Researcher: The target is a DUF3127 domain-containing protein from Bacteroidota: MDIAGKIIQILPEVGGQSAKGPWKKQEFIIETQEQFPKKVCLSNWNDKVVLTQAMIGSDVQASINLESREYNGRWYTEIRVWKMESMASGSSSSQQMPPPPTDIPPLSEETDLDDMPF

The starting nanobody, numbered sequentially along its chain: QVQLVESGGGLVQAGGSLRLSCAASGSFGFIYVTGWYRQAPGKQRELVATIDYRGYADYADSVKGRFTISRDNAKNTVYLQMNSLKPEDTAVYYCRHIALLDDDPDDYWGQGTQVTVSS

This is the structural model for those sequences.
């Protein structure tokens, strides 16, 4: 499962020693490139992907696994990244919204070209 | 193995305050949830408060507005600030850590600390 967005924040790394060996986890926030942008918190376990402060502002495509677990009647969802690629400047995502059945956008619909007057 | 040590219990007058601490040491995975539970003599153990790894807290109705749970990740310690204490808050207080590394959840309990609230 894939998600695309701009890295807007990288959270502090946490780590420790378990009976299974050392571990670390670092969360980061991406913002989706939708009409109403969404913020999504992803987790990077044991440096599964490269994550550096210089990547803030970069557009990325992340391959993720979703899992939720219940504790005391509350569900905790984790979004684990296992692959991440930088998206080149000017490349559009291959995500295509289903077209509205009859909706012709007036002046505010953006394309990759700047041809709409304001 | 993880070792959980509760501290900060004691005798206090009604209306007073106590701050409980739960310090974790030893080998443990990532702690997803920490809970404070209490058990009065002859009663079942009940949930008092939880805090998850993102800092979201939840409380039993009987303690909302009086108790605050917090954590210090640098010290691997979770706190329960108990204000406006009542005699019915008298119990042994236990902390519980729920850790997860891969698909093997670990469930750890402390030994307990006594809180006694006199009227």
């Amino acid at each position: 499962m894939d998600i695309a967005g701009k890295i807007i924040q990288i959270l502090p790394e946490v780590g420790g020693q378990s009976a299974k060996g050392p571990w670390k986890k670092q969360e980061f926030i991406i913002e989706t490139q939708e009409q109403f942008p969404k913020k999504v918190c992803l987790s990077n376990w044991n440096d599964k992907v490269v994550l550096t402060q210089a990547m803030i502002g970069s557009d990325v495509q992340a391959s993720i696994n979703l899992e939720s677990r219940e504790y005391n009647g509350r569900w905790y969802t984790e979004i684990r990244v296992w692959k991440m690629e930088s998206m080149a400047s000017g490349s559009s995502s291959s995500q295509q919204m289903p077209p509205p059945p009859t909706d012709i956008p007036p002046l505010s619909e953006e394309t990759d070209l700047d041809d709409m007057p304001f | 193995q993880v070792q959980l040590v509760e501290s900060g219990g004691g005798l206090v007058q009604a209306g007073g305050s106590l701050r409980l601490s739960c310090a974790a040491s030893g080998s443990f995975g990532f702690i997803y949830v920490t809970g404070w539970y209490r058990q009065a003599p002859g009663k079942q153990r009940e949930l008092v408060a939880t805090i998850d790894y993102r800092g979201y807290a939840d409380y039993a109705d009987s303690v909302k507005g009086r108790f605050t749970i917090s954590r210090d990740n640098a010290k691997n310690t979770v706190y329960l600030q108990m204000n406006s204490l009542k005699p019915e808050d008298t119990a042994v207080y236990y902390c519980r850590h729920i850790a997860l590394l891969d698909d093997d959840p670990d469930d750890y309990w402390g030994q307990g600390t006594q809180v006694t609230v006199s009227s």

Modeller: All structures and binding outcomes here are computed predictions, not measurements.

Researcher: Should Tyr32→Gly, in CDR1, count as a gain-of-binding variant?

Modeller: No, it is predicted to lose binding. Tyr32 only grazes the target's Glu78, yet glycine leaves no reliable pose. Perhaps the side chain supports the loop's shape.

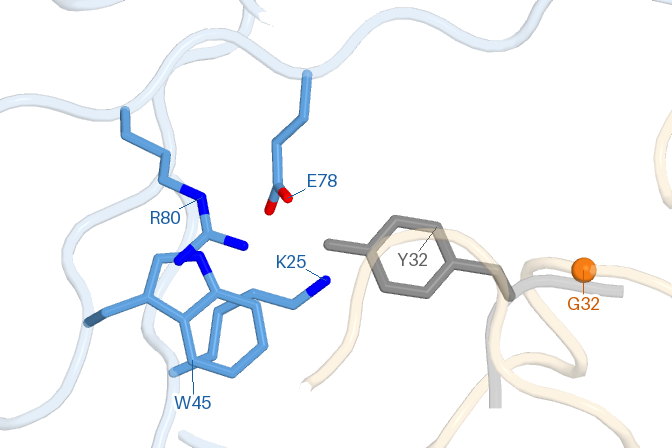
Tyr32→Gly, with the old side chain gray, the new residue orange, and target Lys25, Trp45, Glu78 and Arg80 blue. Dashes in these pictures mark polar contacts in a single prediction; the discussion ignores those that don't recur across predictions.

Researcher: Can I order Phe28→Ile without worrying about losing binding?

Modeller: No, predicted binding drops. This CDR1 residue hydrogen-bonds through its backbone to target Gln17 and Trp23. Isoleucine has the same backbone atoms, so those contacts don't explain why the pose becomes uncertain.

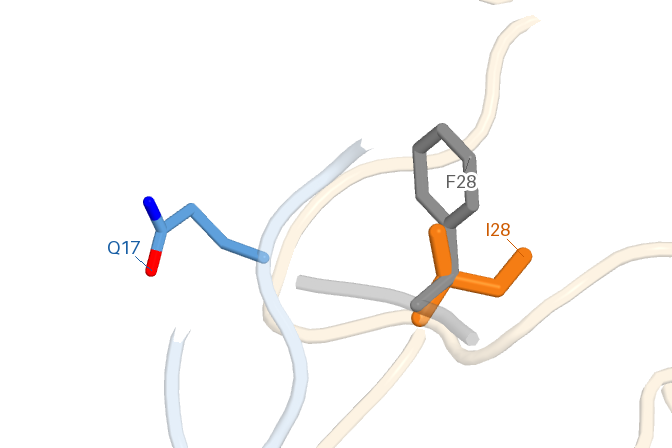
Phe28→Ile beside target Gln17.

Researcher: Verdict on Tyr32→Asp?

Modeller: Detrimental in the prediction, again with no dependable pose. Aspartate removes hydrophobic bulk, as glycine does, and may also put negative charge near the target's Glu78.

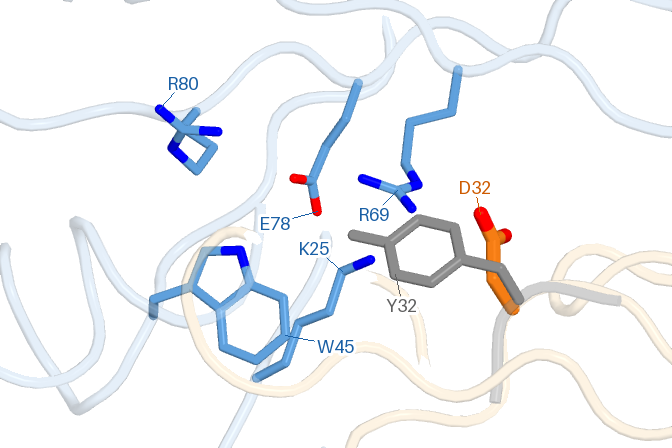
Tyr32→Asp with target Lys25, Trp45, Arg69, Glu78 and Arg80.

Researcher: Does Leu100→Asn/Pro105→Tyr, in CDR3, gain binding?

Modeller: Yes, it is predicted to, and it becomes the working design. Leu100 lies against target Arg69, whereas Asn100 meets Trp45 and hydrogen-bonds to Glu78. Tyr105, replacing a proline without lasting contact, covers Arg69 and also bonds to Glu78. Hydrogen-bond donors plausibly suit that acid, but the pose shifts, contacts with target Lys20 are lost, and neither mutation can take sole credit.

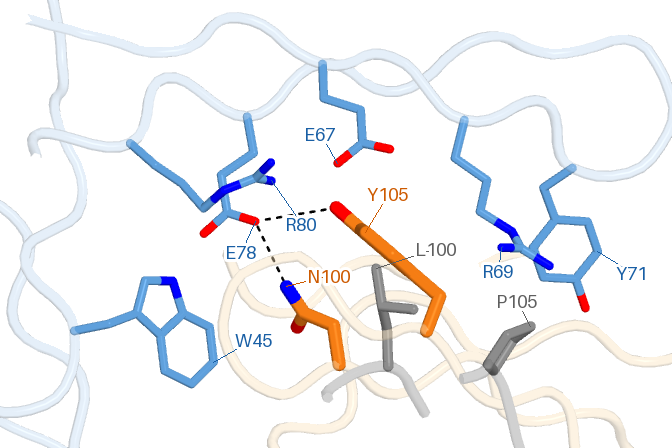
Leu100→Asn/Pro105→Tyr with target Trp45, Arg69 and Glu78.

Researcher: Is Val33→Gln safe to order?

Modeller: Yes, predicted binding holds steady. Valine in CDR1 touches target Tyr71 and Tyr76, while glutamine hydrogen-bonds to Asn72, Tyr76 and the Tyr71 backbone. The binder's Tyr53 loses its hold on target Glu27, possibly offsetting that. The working design keeps valine.

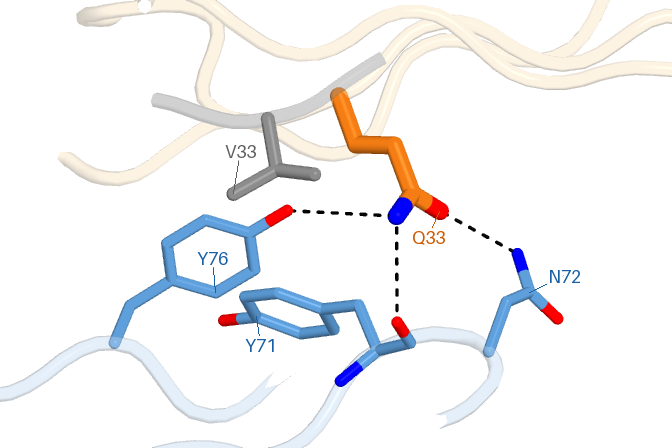
Val33→Gln with target Tyr71, Asn72 and Tyr76.

Researcher: Your verdict on Tyr32→Ile?

Modeller: Predicted to be beneficial, and carried forward. In the working design, Tyr32 rests on target Tyr76 and bonds to the Thr77 backbone. Isoleucine keeps only the Tyr76 contact, while binder Asp102 and Tyr105 gain hydrogen bonds to target Arg80. Given glycine and aspartate, I infer that hydrophobic bulk matters here more than the ring.

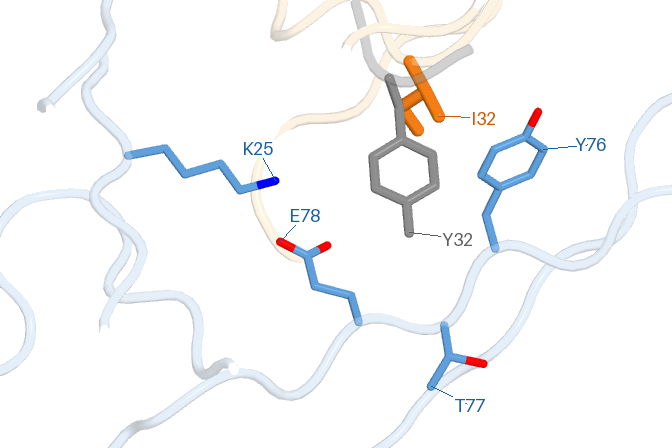
Tyr32→Ile with target Tyr76 and Thr77.

Researcher: Is Tyr56→Arg/Leu101→Asp a gain-of-binding variant?

Modeller: Yes, modelled binding improves, and both mutations stay. Asp101 keeps leucine's contacts with target Ser18 and Trp23, adding a hydrogen bond to Ser18 and a backbone bond to Lys20. A small acid plausibly suits this polar, lysine-bearing loop. In CDR2, Tyr56 has no lasting contact and Arg56 approaches the similarly positive target Arg74, so contacts don't show how it would help.

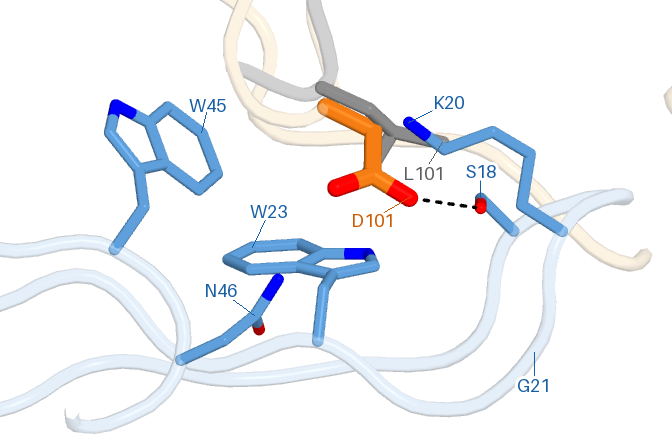
Leu101→Asp with target Ser18, Lys20 and Trp23.

Researcher: Can I order Asp101→Tyr/Asp102→Gly without losing binding?

Modeller: Yes, binding is expected to hold, though the working design stays unchanged. Tyr101 trades the bonds to target Ser18 and Lys20 for ones to Asn46 and the Pro22 backbone. Gly102 gives up salt bridges to target Lys48 and Arg80, while binder Asp106 gains one to Lys20. Gains and losses may cancel.

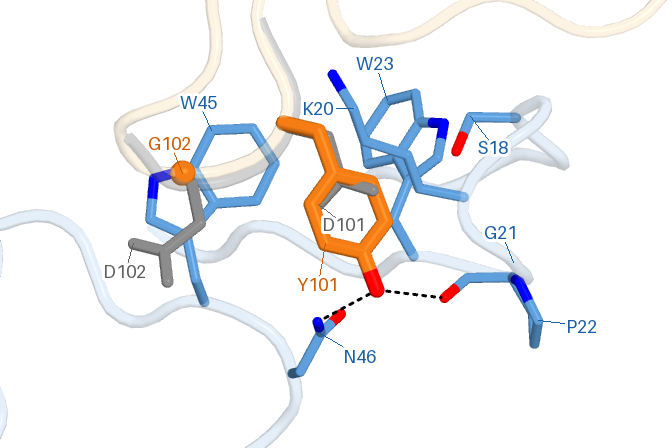
Asp101→Tyr/Asp102→Gly with target Ser18, Lys20, Pro22, Trp23 and Asn46.

Researcher: Verdict on Asp58→Gln, in CDR2?

Modeller: Neutral in the prediction, and not adopted. The salt bridge to target Arg74 becomes a simple contact, suggesting that this charge pair is dispensable.

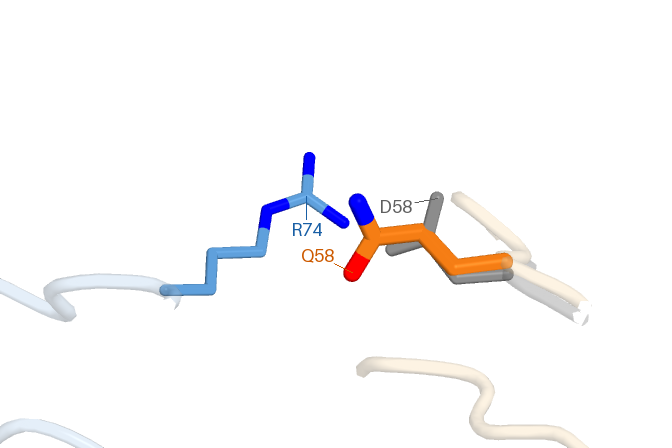
Asp58→Gln beside target Arg74.

Researcher: Does Asp101→Thr/Tyr105→Phe gain binding?

Modeller: No, the predicted loss is large. Thr101 leaves target Ser18, Lys20 and Trp23, bonding through its backbone to Arg80 instead. Phe105 still covers target Arg69 and touches its neighbours, but lacks the hydroxyl for tyrosine's bonds to Glu78 and Arg80. Either loss could be responsible.

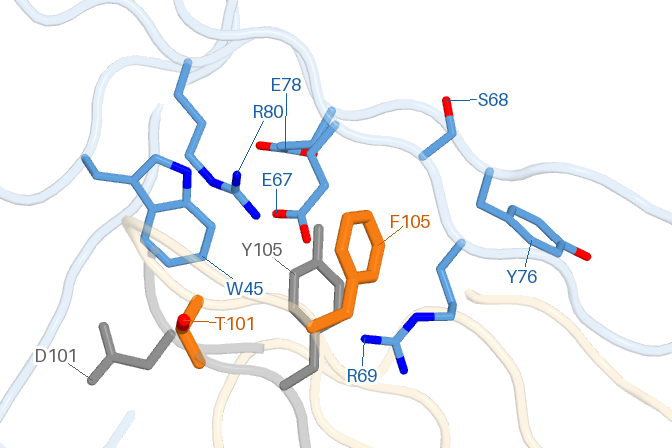
Asp101→Thr/Tyr105→Phe with target Glu67, Arg69, Glu78 and Arg80.

Researcher: Could I safely order Ile98→Gly/Asn100→Asp?

Modeller: No, predicted binding falls sharply. Glycine removes most of CDR3 residue 98's contact with target Tyr71. Asp100 gains salt bridges to target Arg69 and Arg80, but faces Glu78 with a negative charge where asparagine offers a hydrogen bond. Repulsion and lost packing may both outweigh the new bridges.

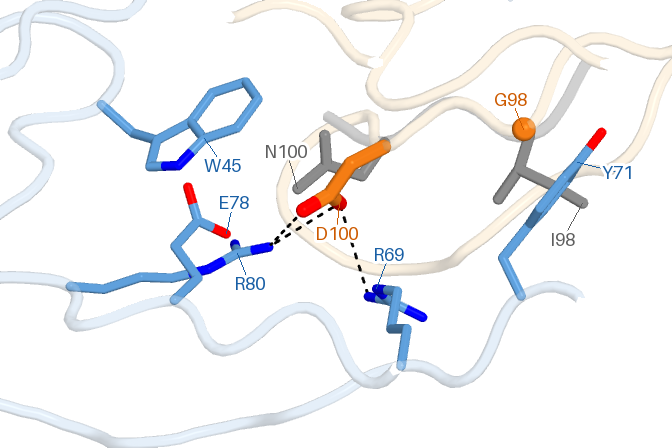
Ile98→Gly/Asn100→Asp with target Arg69, Tyr71, Glu78 and Arg80.

Researcher: And the verdict on Phe30→Ile/Asp102→Trp?

Modeller: Strongly detrimental in the model, with no trustworthy pose. Phe30 in CDR1 nestles against target Val14, Trp23 and Lys25, a patch isoleucine may fill poorly. Trp102 cannot make aspartate's bridges to target Lys48 and Arg80. The Gly102 variant manages without them, so I suspect added bulk or the missing Phe30 ring.

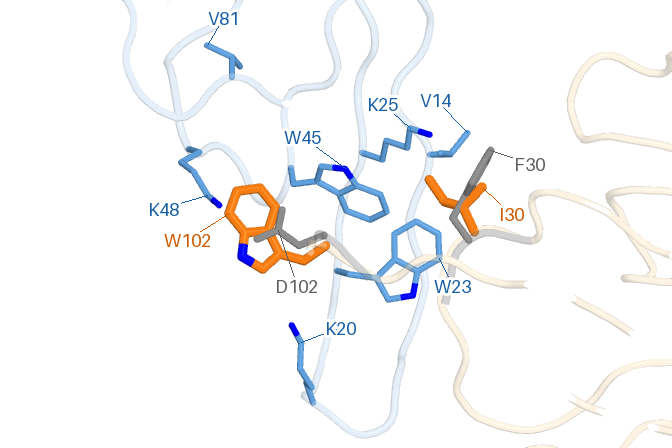
Phe30→Ile/Asp102→Trp laid onto the earlier pose, with target Val14, Trp23, Lys25, Trp45 and Lys48.

Researcher: Should Ala57→Tyr/Asp102→Glu be considered a gain?

Modeller: Yes, predicted binding improves, making this the working design. Glu102 keeps target Trp45 and the Lys48 salt bridge, but drops the Arg80 bridge. Tyr57 in CDR2 just brushes target Arg74, which alanine doesn't steadily touch, and binder Asp52 gains a hydrogen bond to target Tyr76. These small changes don't clearly explain the gain.

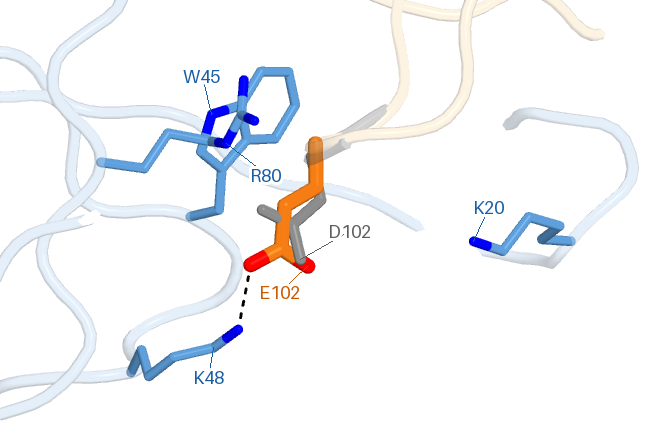
Asp102→Glu with target Trp45, Lys48 and Arg80.

Researcher: Can I order Asn100→Tyr/Asp104→Gln without worry?

Modeller: No, expected binding drops steeply. Tyr100 swaps the hydrogen bond to target Glu78 for bonds to Glu67 and Arg80, while Gln104 loses aspartate's salt bridge to Lys20. The pose shifts, and binder Asp101 leaves target Ser18. The larger ring, the missing charge or both may displace CDR3.

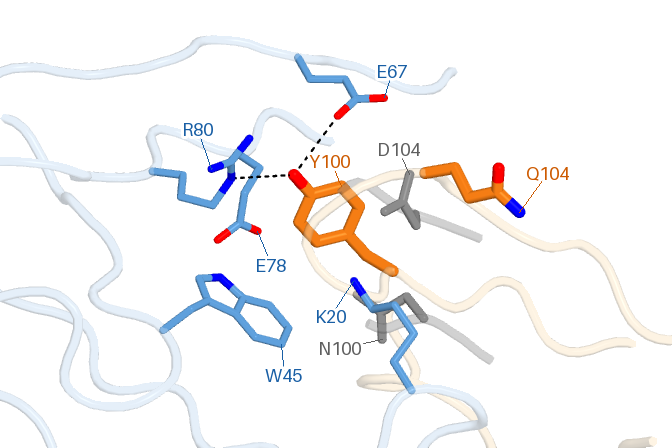
Asn100→Tyr/Asp104→Gln with target Lys20, Glu67, Glu78 and Arg80.

Researcher: Verdict on Val33→Gln/Arg96→Lys/Ile98→Val?

Modeller: Beneficial by prediction, and all three are kept. Gln33 adds hydrogen bonds to target Asn72, Tyr76 and the Tyr71 backbone. Val98 preserves isoleucine's Tyr71 contact, and Lys96 in CDR3 gives up arginine's faint touch on Asn72. Glutamine alone is neutral in the earlier design, so any benefit from it may depend on its surroundings.

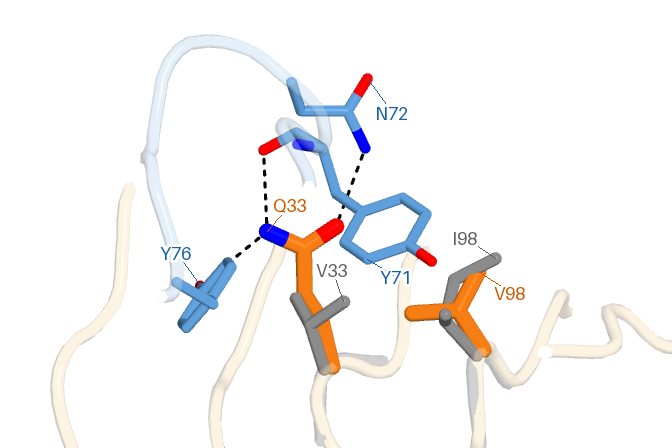
Val33→Gln/Ile98→Val with target Tyr71, Asn72 and Tyr76.

Researcher: Does Phe28→Ile/Gln33→Val gain binding?

Modeller: No, it is predicted to lose binding. Val33 still touches target Tyr71 but forfeits glutamine's hydrogen bonds, and the pose shifts. Ile28 keeps the backbone bonds to target Gln17 and Trp23. Since that mutation also hurts on its own, Val33 can't take all the blame.

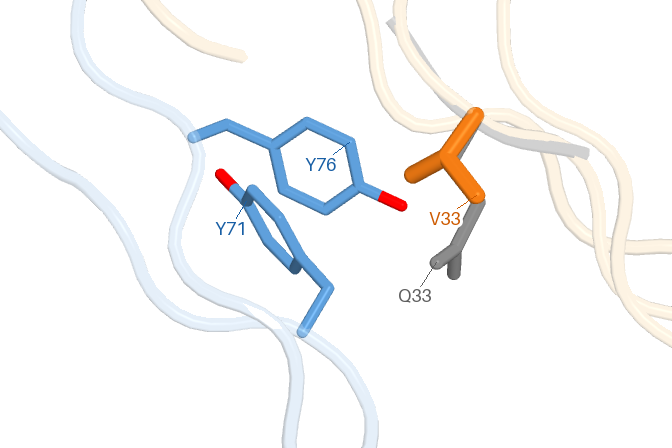
Gln33→Val, with the old binder laid onto the new pose, beside target Tyr71 and Tyr76.

Researcher: Is Gly29→Arg/Asp58→Asn safe to order?

Modeller: No, predicted binding falls a long way. Gly29 in CDR1 skims target Ser18 and Trp23, whereas arginine brings positive charge near Lys20. Asn58 loses contact with target Arg74. Because Gln58 tolerates losing that salt bridge, Arg29 is the likelier cause, though it isn't isolated.

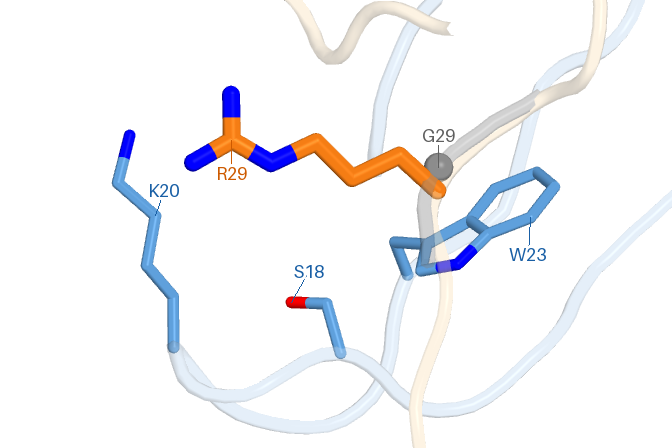
Gly29→Arg with target Ser18, Lys20 and Trp23.

Researcher: Which design is best overall?

Modeller: The working design from Val33→Gln/Arg96→Lys/Ile98→Val, which also carries Tyr32→Ile/Tyr56→Arg/Ala57→Tyr/Leu100→Asn/Leu101→Asp/Asp102→Glu/Pro105→Tyr. It is predicted to bind far better than the start, with a confidently modelled interface.

Its sequence: QVQLVESGGGLVQAGGSLRLSCAASGSFGFIIQTGWYRQAPGKQRELVATIDYRGRYDYADSVKGRFTISRDNAKNTVYLQMNSLKPEDTAVYYCKHVANDEDDYDDYWGQGTQVTVSS

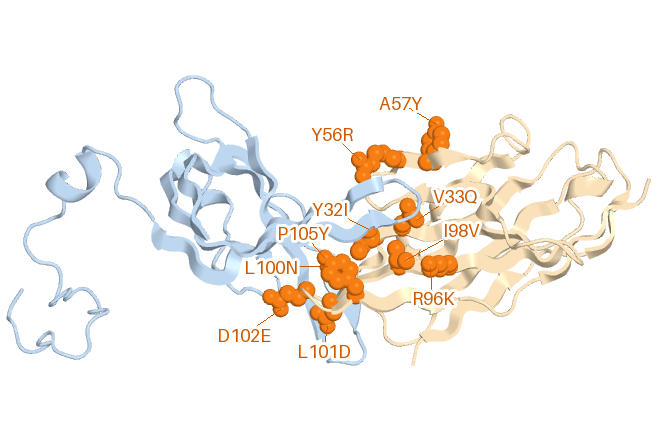
The final complex, with the target pale blue, the binder pale orange and side chains that differ from the start as orange spheres.

Researcher: What does this target want from a binder?

Modeller: In CDR1, the predictions favor phenylalanine at 28, whose backbone holds target Gln17 and Trp23, and at 30, against Val14, Trp23 and Lys25. Around target Tyr71, Asn72 and Tyr76, they favor aliphatic side chains at binder positions 32 and 98 and, in the final context, a hydrogen-bonding glutamine at 33.

CDR3 fares best with a small neutral donor at 100 for target Glu78, and tyrosine at 105 for Arg69 and Arg80. The preferred acids at binder positions 101, 102 and 104 meet target Ser18, Lys48 and Lys20 respectively, though the first two can be replaced together. In CDR2, Arg54 pairs with target Glu27 but is never varied, while the charge at 58 looks optional.

The predictions argue against glycine or aspartate at binder position 32 and isoleucine at 28. Less certainly, because these mutations come in pairs, avoid arginine at 29, isoleucine at 30, glycine at 98, aspartate or tyrosine at 100, tryptophan at 102, and losing the charge at 104 or the hydroxyl at 105.